The binder covers a mixed surface on a bacterial restriction alleviation protein of the Lar family. Strands present tyrosine and isoleucine side chains beside a glutamate, while nearby loops add further acidic groups, an asparagine and a hydrophobic patch around a phenylalanine.

Target sequence: MAEDKKHNCHVCGLYSEDLPWGKDGQSPTYIICDCCGVEFGNEDYTVESTKKYREEWIKKGAPWFISKAKPLNWSLERQLMNIPNKFK

Starting antibody Fv: VH: EVQLVQSGAEVKKPGSSVKVSCKASGGSFSYDFYSWVRQAPGQGLEWMGGIFPIKGTINYAQKFQGRVTITADESTSTAYMELSSLRSEDTAVYYCARLQKDEKGRQPQEASWGQGTLVTVSS VL: NFMLTQPHSVSESPGKTVTISCTRSSGSIGSFFVYWYQQRPGSAPTTVIYRNNQRPSGVPDRFSGSIDSSSNSASLTISGLKTEDEADYYCQSGEVGGYIYVFGGGTKLTVL

Computed backbone of the complex, before any changes:
Amino acid sequence: MAEDKKHNCHVCGLYSEDLPWGKDGQSPTYIICDCCGVEFGNEDYTVESTKKYREEWIKKGAPWFISKAKPLNWSLERQLMNIPNKFK
Amino acid sequence: EVQLVQSGAEVKKPGSSVKVSCKASGGSFSYDFYSWVRQAPGQGLEWMGGIFPIKGTINYAQKFQGRVTITADESTSTAYMELSSLRSEDTAVYYCARLQKDEKGRQPQEASWGQGTLVTVSS
Amino acid sequence: NFMLTQPHSVSESPGKTVTISCTRSSGSIGSFFVYWYQQRPGSAPTTVIYRNNQRPSGVPDRFSGSIDSSSNSASLTISGLKTEDEADYYCQSGEVGGYIYVFGGGTKLTVL
Repeated sequence: MAEDKKHNCHVCGLYSEDLPWGKDGQSPTYIICDCCGVEFGNEDYTVESTKKYREEWIKKGAPWFISKAKPLNWSLERQLMNIPNKFK
Repeated sequence: EVQLVQSGAEVKKPGSSVKVSCKASGGSFSYDFYSWVRQAPGQGLEWMGGIFPIKGTINYAQKFQGRVTITADESTSTAYMELSSLRSEDTAVYYCARLQKDEKGRQPQEASWGQGTLVTVSS
Repeated sequence: NFMLTQPHSVSESPGKTVTISCTRSSGSIGSFFVYWYQQRPGSAPTTVIYRNNQRPSGVPDRFSGSIDSSSNSASLTISGLKTEDEADYYCQSGEVGGYIYVFGGGTKLTVL
């Protein structure tokens, strides 16, 4: 359960084969999320900052940081379901 | 390979404004963070602010709030810094710097620097 | 807001080793990557260390970087000192959550 969520961006729920915050959940990689553009360890450092970044990102229409990576049948609502509960 | 080329030196009068350009060639302009850094004669490096064009993020150092405006033009791959209400103590070399990301993993990489732009403010 | 404090100057003889410290005033040194820049007179800075301890291509392996959580500091270590290493050295780090960056005050390295 918790291990399955370690692959997911705290902001947008995007799955990453890399662990955004490492195996221990406390070692941020500073990689930029392909979807929401958050830098792991920066804008998502706290629960509050994570929610604030998400709110602004959604307000802008939830644009993909790497537009070519966007799946054809992408659903914001479905992806947000993958956000770890702590950061919802 | 990204190169940063800045506009030429300027001489300005107190109370005026200066706008310095920084053109990036090569690479992907919008996906990197561009900083403006100044260095007064005999002094250290001072971060002024920066812009992340694709995200629309613009941040300024508190000292420069209200006097500095940083913008980017994605169509020309050019970042700009405008400093208003110039004083003699604003005489400095102004640098742009790119905080690079690895294109494949978007990880932080080395910073690359423009050649610098001397702005002289004299009465 | 935070400050990065460096010694104003350091000196050492050719062939020896010098360490330049960079102490963070608030927040953890480990919360954001530390960069080190070398600047020779009349020139733009160049990167000698990024991501705490990584060397760009072309930077000799006698340059190394480290962080120390107990002293809340970063260090640039230059071994086998050469006269061409004489320069100003700046550390840089960031404030979490904002893309706000801070430079250390700079350290003048003299190689005697």

The prefixes H: and L: mark the antibody's heavy and light chains, each numbered sequentially, and residues without a prefix belong to the target. All structures and binding outcomes here are computed predictions, and none comes from an experiment. Each mutant is made from and compared with the baseline, the best design up to that point.

The first mutant carries L:Y99I in CDR-L3, where the tyrosine lies against Glu39 and Glu43 and hydrogen-bonds to both. The change is predicted to weaken binding. No reliable pose emerges, but isoleucine has neither a hydroxyl nor a flat ring, so it probably suits this acidic patch less well.

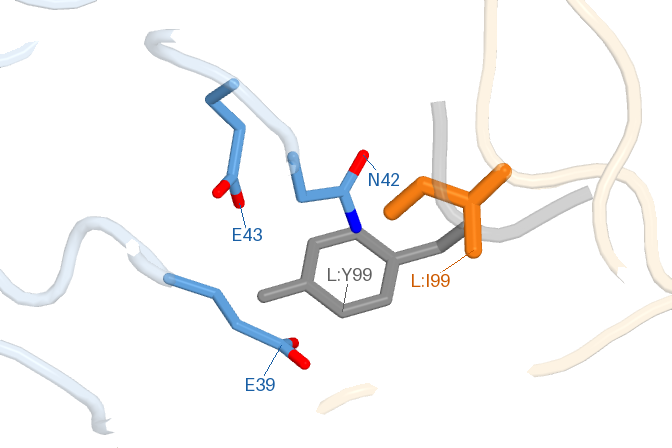
L:Y99I is overlaid on the baseline pose near Glu39, Asn42 and Glu43, with the old side chain in gray, the new one in orange and target residues in blue. In every panel, a dashed line is a polar contact in that particular model; the discussion ignores those that don't recur across predictions.

In CDR-H2, H:K55Y replaces a lysine that forms a salt bridge with Glu43, hydrogen-bonds to the Gly37 backbone and rests on Phe65. This mutant ranks lower. Its placement is uncertain, though losing the positive charge that pairs with Glu43 is a likely cost.

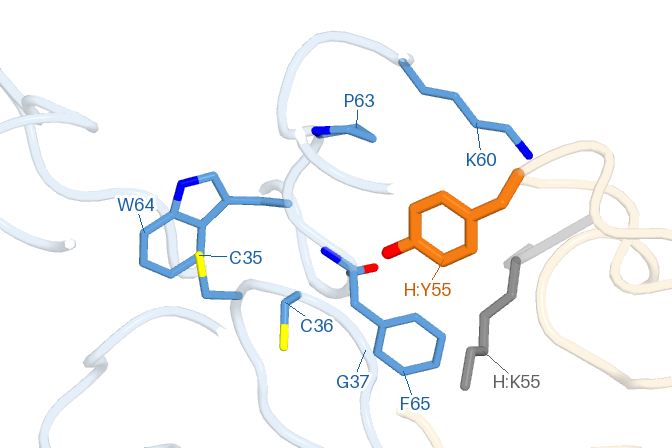
H:K55Y is shown with target residues including Gly37, Lys60 and Phe65.

H:F52I, in the same loop, exchanges a ring that sits against Ile32 for a branched aliphatic side chain. The result is a poorer predicted binder, with no dependable model of its contacts. Both residues are hydrophobic, which suggests that the size or shape of the ring matters.

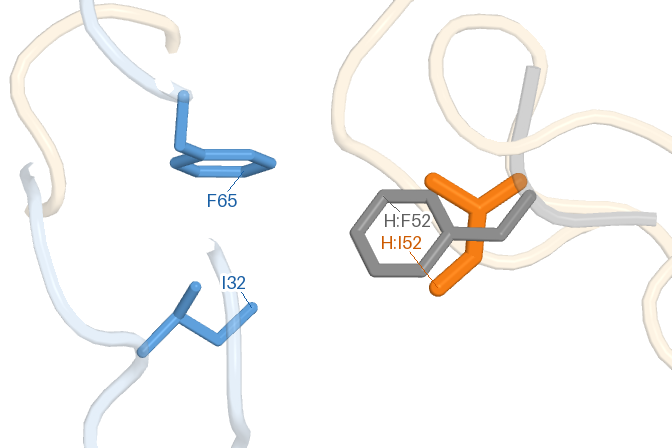
H:F52I is overlaid on the baseline pose beside Ile32 and Phe65.

H:R106Y alters the CDR-H3 arginine that pairs with Asp34. The ranking is about the same, and the baseline stays. The tyrosine only grazes Asp18 and Thr29, and the binder shifts: L:Phe32 moves from Tyr30 to Tyr45, H:Tyr31 leaves Phe65, and L:Ser31 loses its backbone hydrogen bond to Tyr30. With so much rearranged, the value of the salt bridge itself is hard to judge.

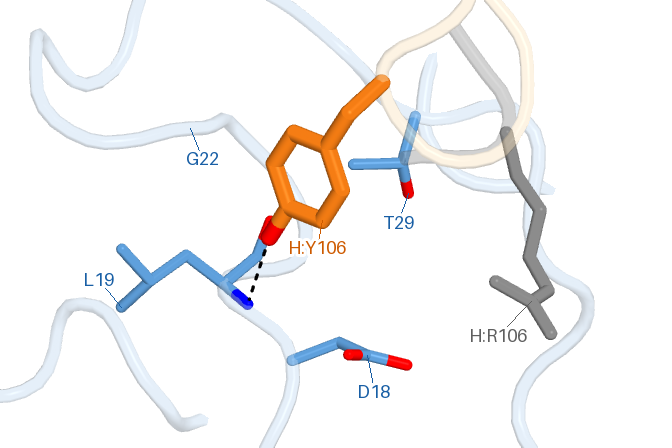
H:R106Y is shown near Asp18 and Thr29, with the baseline binder laid onto the mutant's pose.

The next mutant combines L:G97N and L:Y99R. The glycine hydrogen-bonds through its backbone to Asn42, and the tyrosine engages Glu39 and Glu43. The predicted effect is negative, and the complex cannot be modelled with confidence. Arginine might seem a natural partner for the glutamates, but its effect cannot be separated from that of replacing the glycine.

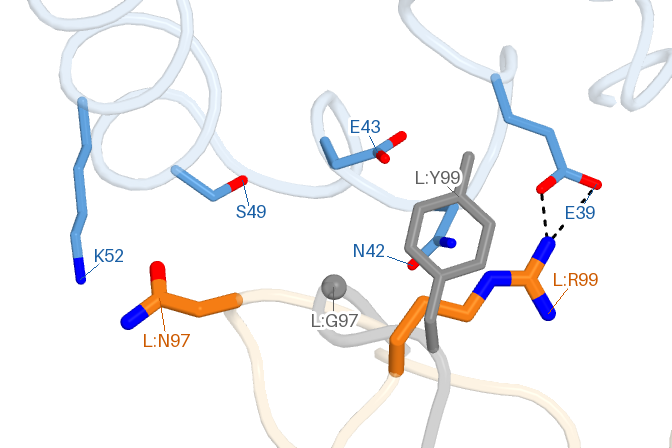
L:G97N and L:Y99R appear with Glu39, Asn42, Glu43, Ser49 and Lys52.

H:K55R and H:K101F together replace the lysines that form salt bridges with Glu43 and Glu39, respectively. The pair is predicted to weaken binding, and the new contacts remain unresolved. Arginine keeps the charge in a bulkier group, while phenylalanine offers Glu39 no polar partner. Either could be responsible.

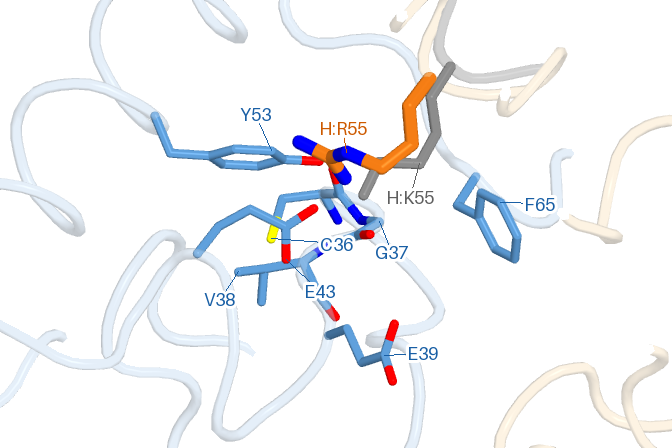
H:K55R is overlaid on the baseline pose near Gly37, Glu43, Tyr53 and Phe65.

On the light chain, L:F32R replaces a CDR-L1 ring that leans on Tyr30, and L:G98S replaces a glycine in faint contact with Asn42. The modelled interface improves, and this mutant becomes the baseline. L:Arg32 lies against Asn42 and the backbone of L:Ser98 hydrogen-bonds to it, although L:Tyr99 loses its hydrogen bond to Glu43. Closer engagement of Asn42, perhaps helped by positive charge near an acidic surface, may explain the gain, which belongs to the two changes jointly.

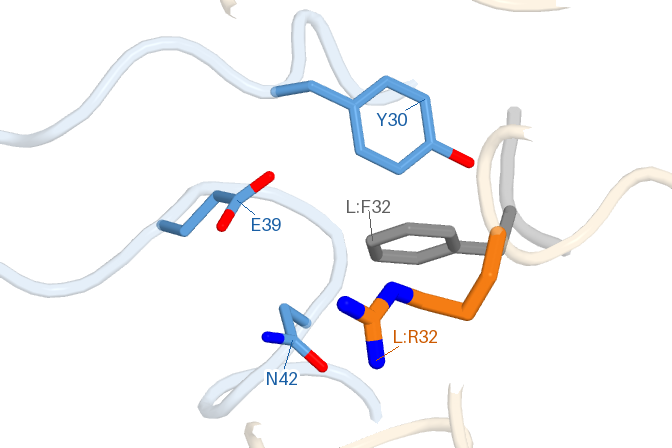
L:F32R is shown with Tyr30, Glu39 and Asn42.

H:G105F puts a large ring on a CDR-H3 glycine that has no lasting contact with the target. The mutant ranks lower. The phenylalanine merely brushes Ile31, so it probably restricts the loop while burying little surface in return.

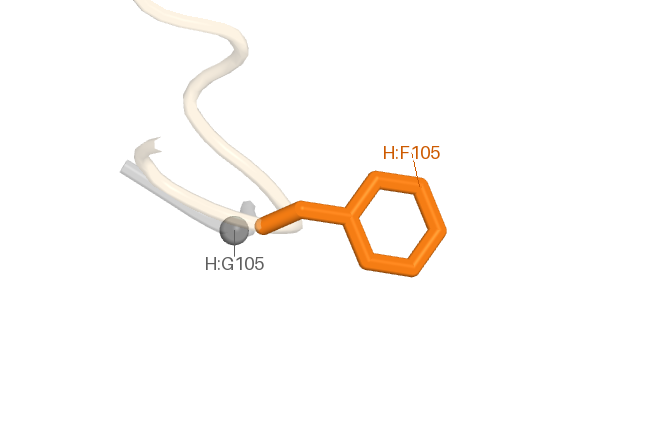
H:G105F is shown with no target residue close enough to draw.

H:K101Y changes a lysine that, in the current baseline, touches Ile32 as well as pairing with Glu39. This is a better predicted binder, and the tyrosine is carried forward. It keeps the Ile32 contact and makes a hydrogen bond to Glu39 in place of the salt bridge, while H:Gln107 gains a hydrogen bond to the Thr29 backbone. A ring plausibly fits against the hydrophobic Ile32 better than a flexible, charged chain does.

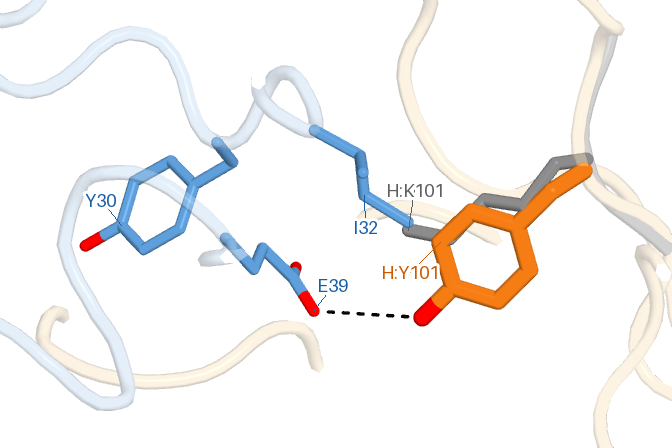
H:K101Y appears beside Tyr30, Ile32 and Glu39.

Further along CDR-H3, H:K104E is paired with H:Q107T. The lysine scarcely reaches Asp34, whereas the glutamine bonds to the Thr29 backbone and rests on Ile31. Predicted binding is essentially unchanged, and neither change is kept. H:Glu104 makes no persistent contact, and H:Thr107 retains only the packing against Ile31. The Thr29 hydrogen bond therefore seems dispensable, at least in this combination.

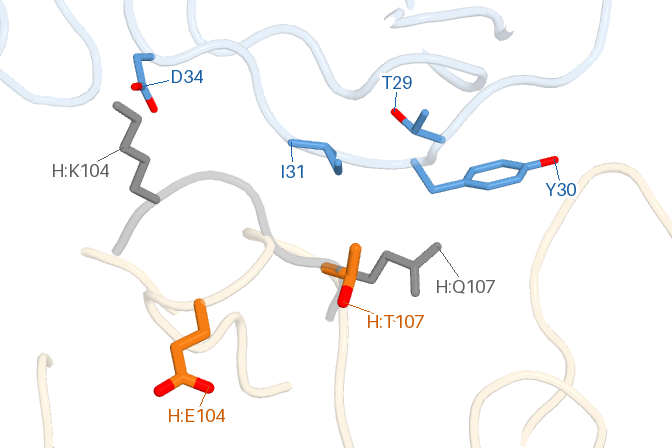
H:K104E and H:Q107T are shown with Thr29, Tyr30, Ile31 and Asp34.

H:F52L and H:Y101H alter rings that both meet Ile32. The phenylalanine now also touches Phe65, and the tyrosine bonds to Glu39. The predicted effect is strongly negative, and no trustworthy pose is found. Both replacements are smaller and may leave Ile32 poorly covered, but this mutant alone cannot apportion the loss.

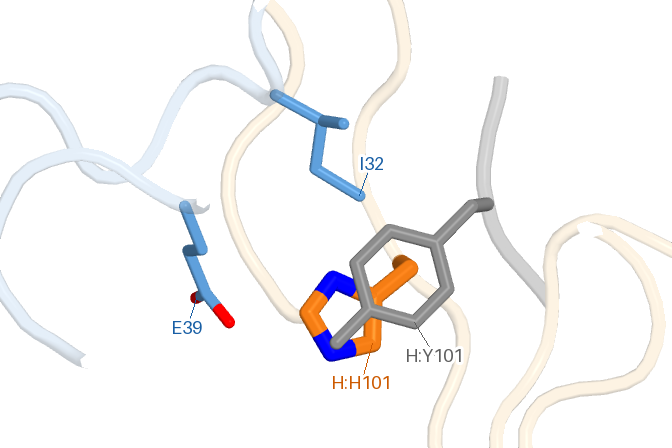
H:Y101H is shown beside Ile32 and Glu39.

Made alone, H:F52L removes the ring that contacts Ile32 and Phe65 while leaving H:Tyr101 in place. The mutant ranks far lower, again without a settled pose. Leucine here is thus enough to cause a large predicted loss, and the effect of the histidine remains unknown. Since isoleucine also falls short, this site appears to need a broad aromatic face.

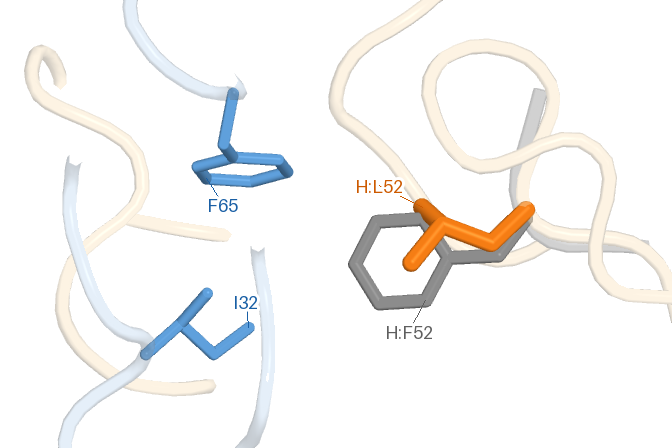
H:F52L is shown beside Ile32 and Phe65.

L:G97N, now on its own, adds a side chain to the glycine whose backbone bonds to Asn42. The modelled interface deteriorates sharply. The contacts do not explain this, because the asparagine keeps that bond and adds another to Ser49. One possibility is that CDR-L3 relies on a backbone conformation that glycine adopts more easily than other residues.

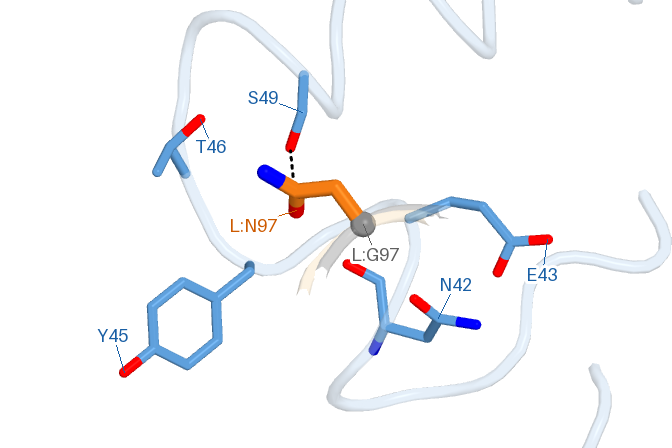
L:G97N appears with Asn42, Glu43, Tyr45, Thr46 and Ser49.

H:P108L replaces a CDR-H3 proline that only skims Tyr30 and Glu39 in the baseline. The change is predicted to strengthen binding greatly and is carried forward. The leucine itself makes just a glancing contact with Ile32, but H:Tyr101 now packs against Phe65 and gives up its hydrogen bond to Glu39. The benefit may be indirect: without proline's rigid backbone, the loop could seat the tyrosine more fully on the hydrophobic patch.

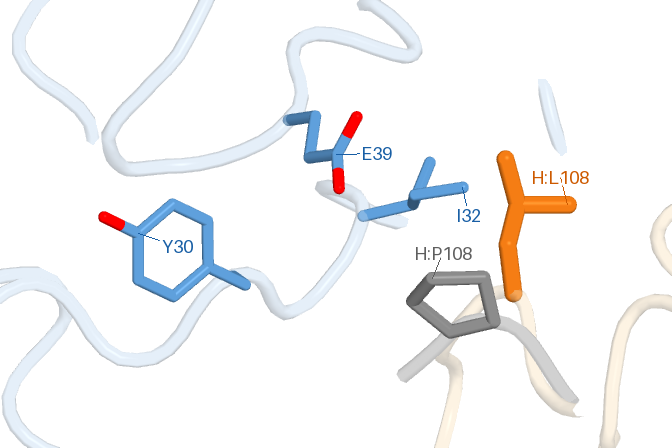
H:P108L is shown with Tyr30, Ile32 and Glu39.

H:Y31K and L:G97Y involve both chains. The CDR-H1 tyrosine lies on Phe65 and Ile66 and bonds to the Phe65 backbone, while the glycine bonds to Asn42. This mutant is a much poorer predicted binder. H:Lys31 keeps the packing but not the hydrogen bond, and L:Ser31 loses its bond to Tyr30. L:Tyr97 still holds Asn42 and also reaches Tyr45, Thr46 and Ser49. A charge on the hydrophobic patch, the loss of glycine, or both may outweigh that added contact.

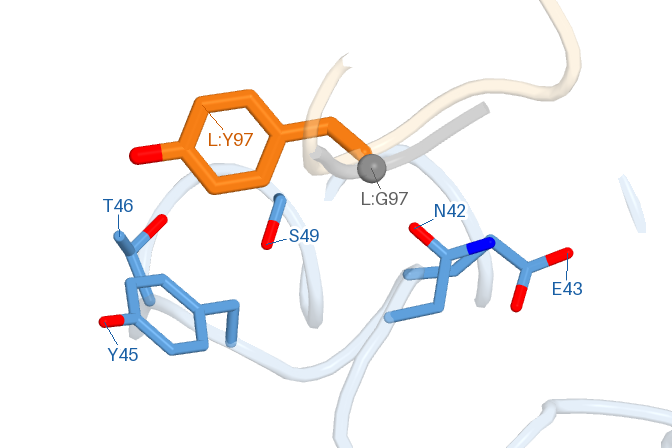
L:G97Y appears with Asn42, Glu43, Tyr45, Thr46 and Ser49.

H:Y101R with H:L108V replaces the tyrosine lying on Ile32 and Phe65 and the leucine at the edge of Ile32. The modelled interface deteriorates. H:Arg101 touches Ile32 and forms a salt bridge with Glu39 but misses Phe65, H:Val108 has no stable contact, and H:Gln107 loses its packing against Tyr30. The result is consistent with hydrophobic coverage mattering more here than charge pairing, although neither change is isolated.

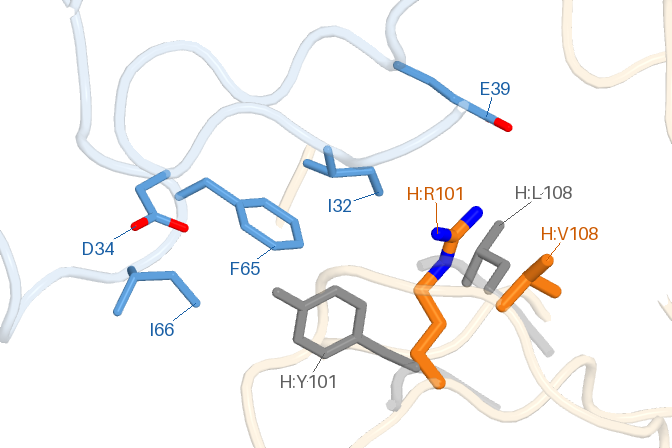
H:Y101R and H:L108V are shown with Ile32, Asp34, Glu39, Phe65 and Ile66.

L:E95F changes a CDR-L3 glutamate that hardly touches Asn42. The predicted effect is neutral, so the baseline stands. The phenylalanine is equally marginal, which suggests a peripheral position. H:Gln107 and L:Ser31 both lose contacts with Tyr30 at no evident net cost.

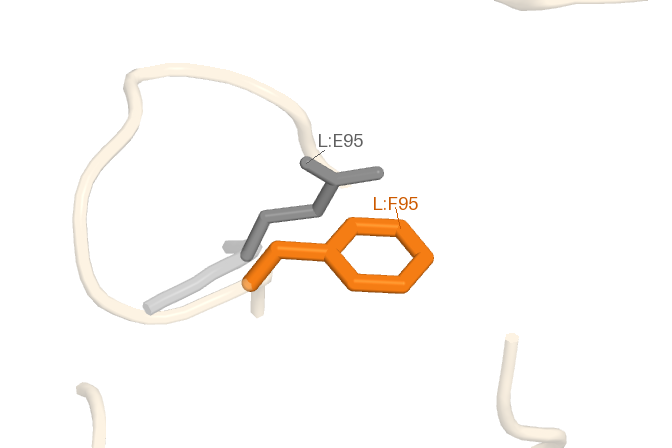
L:E95F is shown with no target residue near enough to include.

The best design of the series carries L:F32R, L:G98S, H:K101Y and H:P108L. It ranks far higher than the starting design, and its interface is modelled with confidence.

Final sequence: VH: EVQLVQSGAEVKKPGSSVKVSCKASGGSFSYDFYSWVRQAPGQGLEWMGGIFPIKGTINYAQKFQGRVTITADESTSTAYMELSSLRSEDTAVYYCARLQYDEKGRQLQEASWGQGTLVTVSS VL: NFMLTQPHSVSESPGKTVTISCTRSSGSIGSRFVYWYQQRPGSAPTTVIYRNNQRPSGVPDRFSGSIDSSSNSASLTISGLKTEDEADYYCQSGEVGSYIYVFGGGTKLTVL

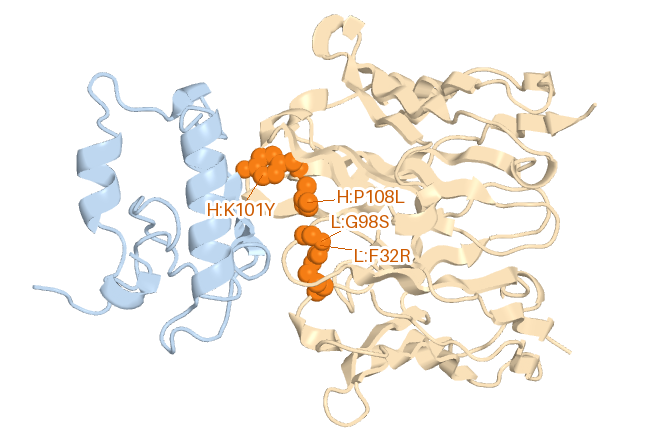
The whole final complex is shown with the target in pale blue, the binder in pale orange and the side chains that differ from the start as orange spheres.

Against this target, the predictions favor aromatic cover for the hydrophobic patch formed by Ile32, Phe65 and Ile66. H:Phe52 and H:Tyr101 each span Ile32 and Phe65, supported by H:Tyr31 on Phe65 and Ile66 and by H:Ile54 on Phe65. Leucine is preferred to proline at H:108, possibly for the way it lets CDR-H3 present the tyrosine.

The acidic and polar parts of the surface call for complementary groups. The models favor lysine at H:55, paired with Glu43, and tyrosine at L:99, bonded to Glu39. Asn42 is held by L:Arg32 and the backbones of L:Gly97 and L:Ser98. H:Arg106 pairs with Asp18 and Asp34 in the final model, although tyrosine is tolerated there in the starting design. The changes tried at H:104, H:107 and L:95 likewise make little predicted difference.

The predictions argue against aliphatic replacements for H:Phe52 or L:Tyr99, against exchanging the charge of H:Lys55 for a ring, and against larger residues in place of L:Gly97 or H:Gly105, even when the new side chain appears to add contacts.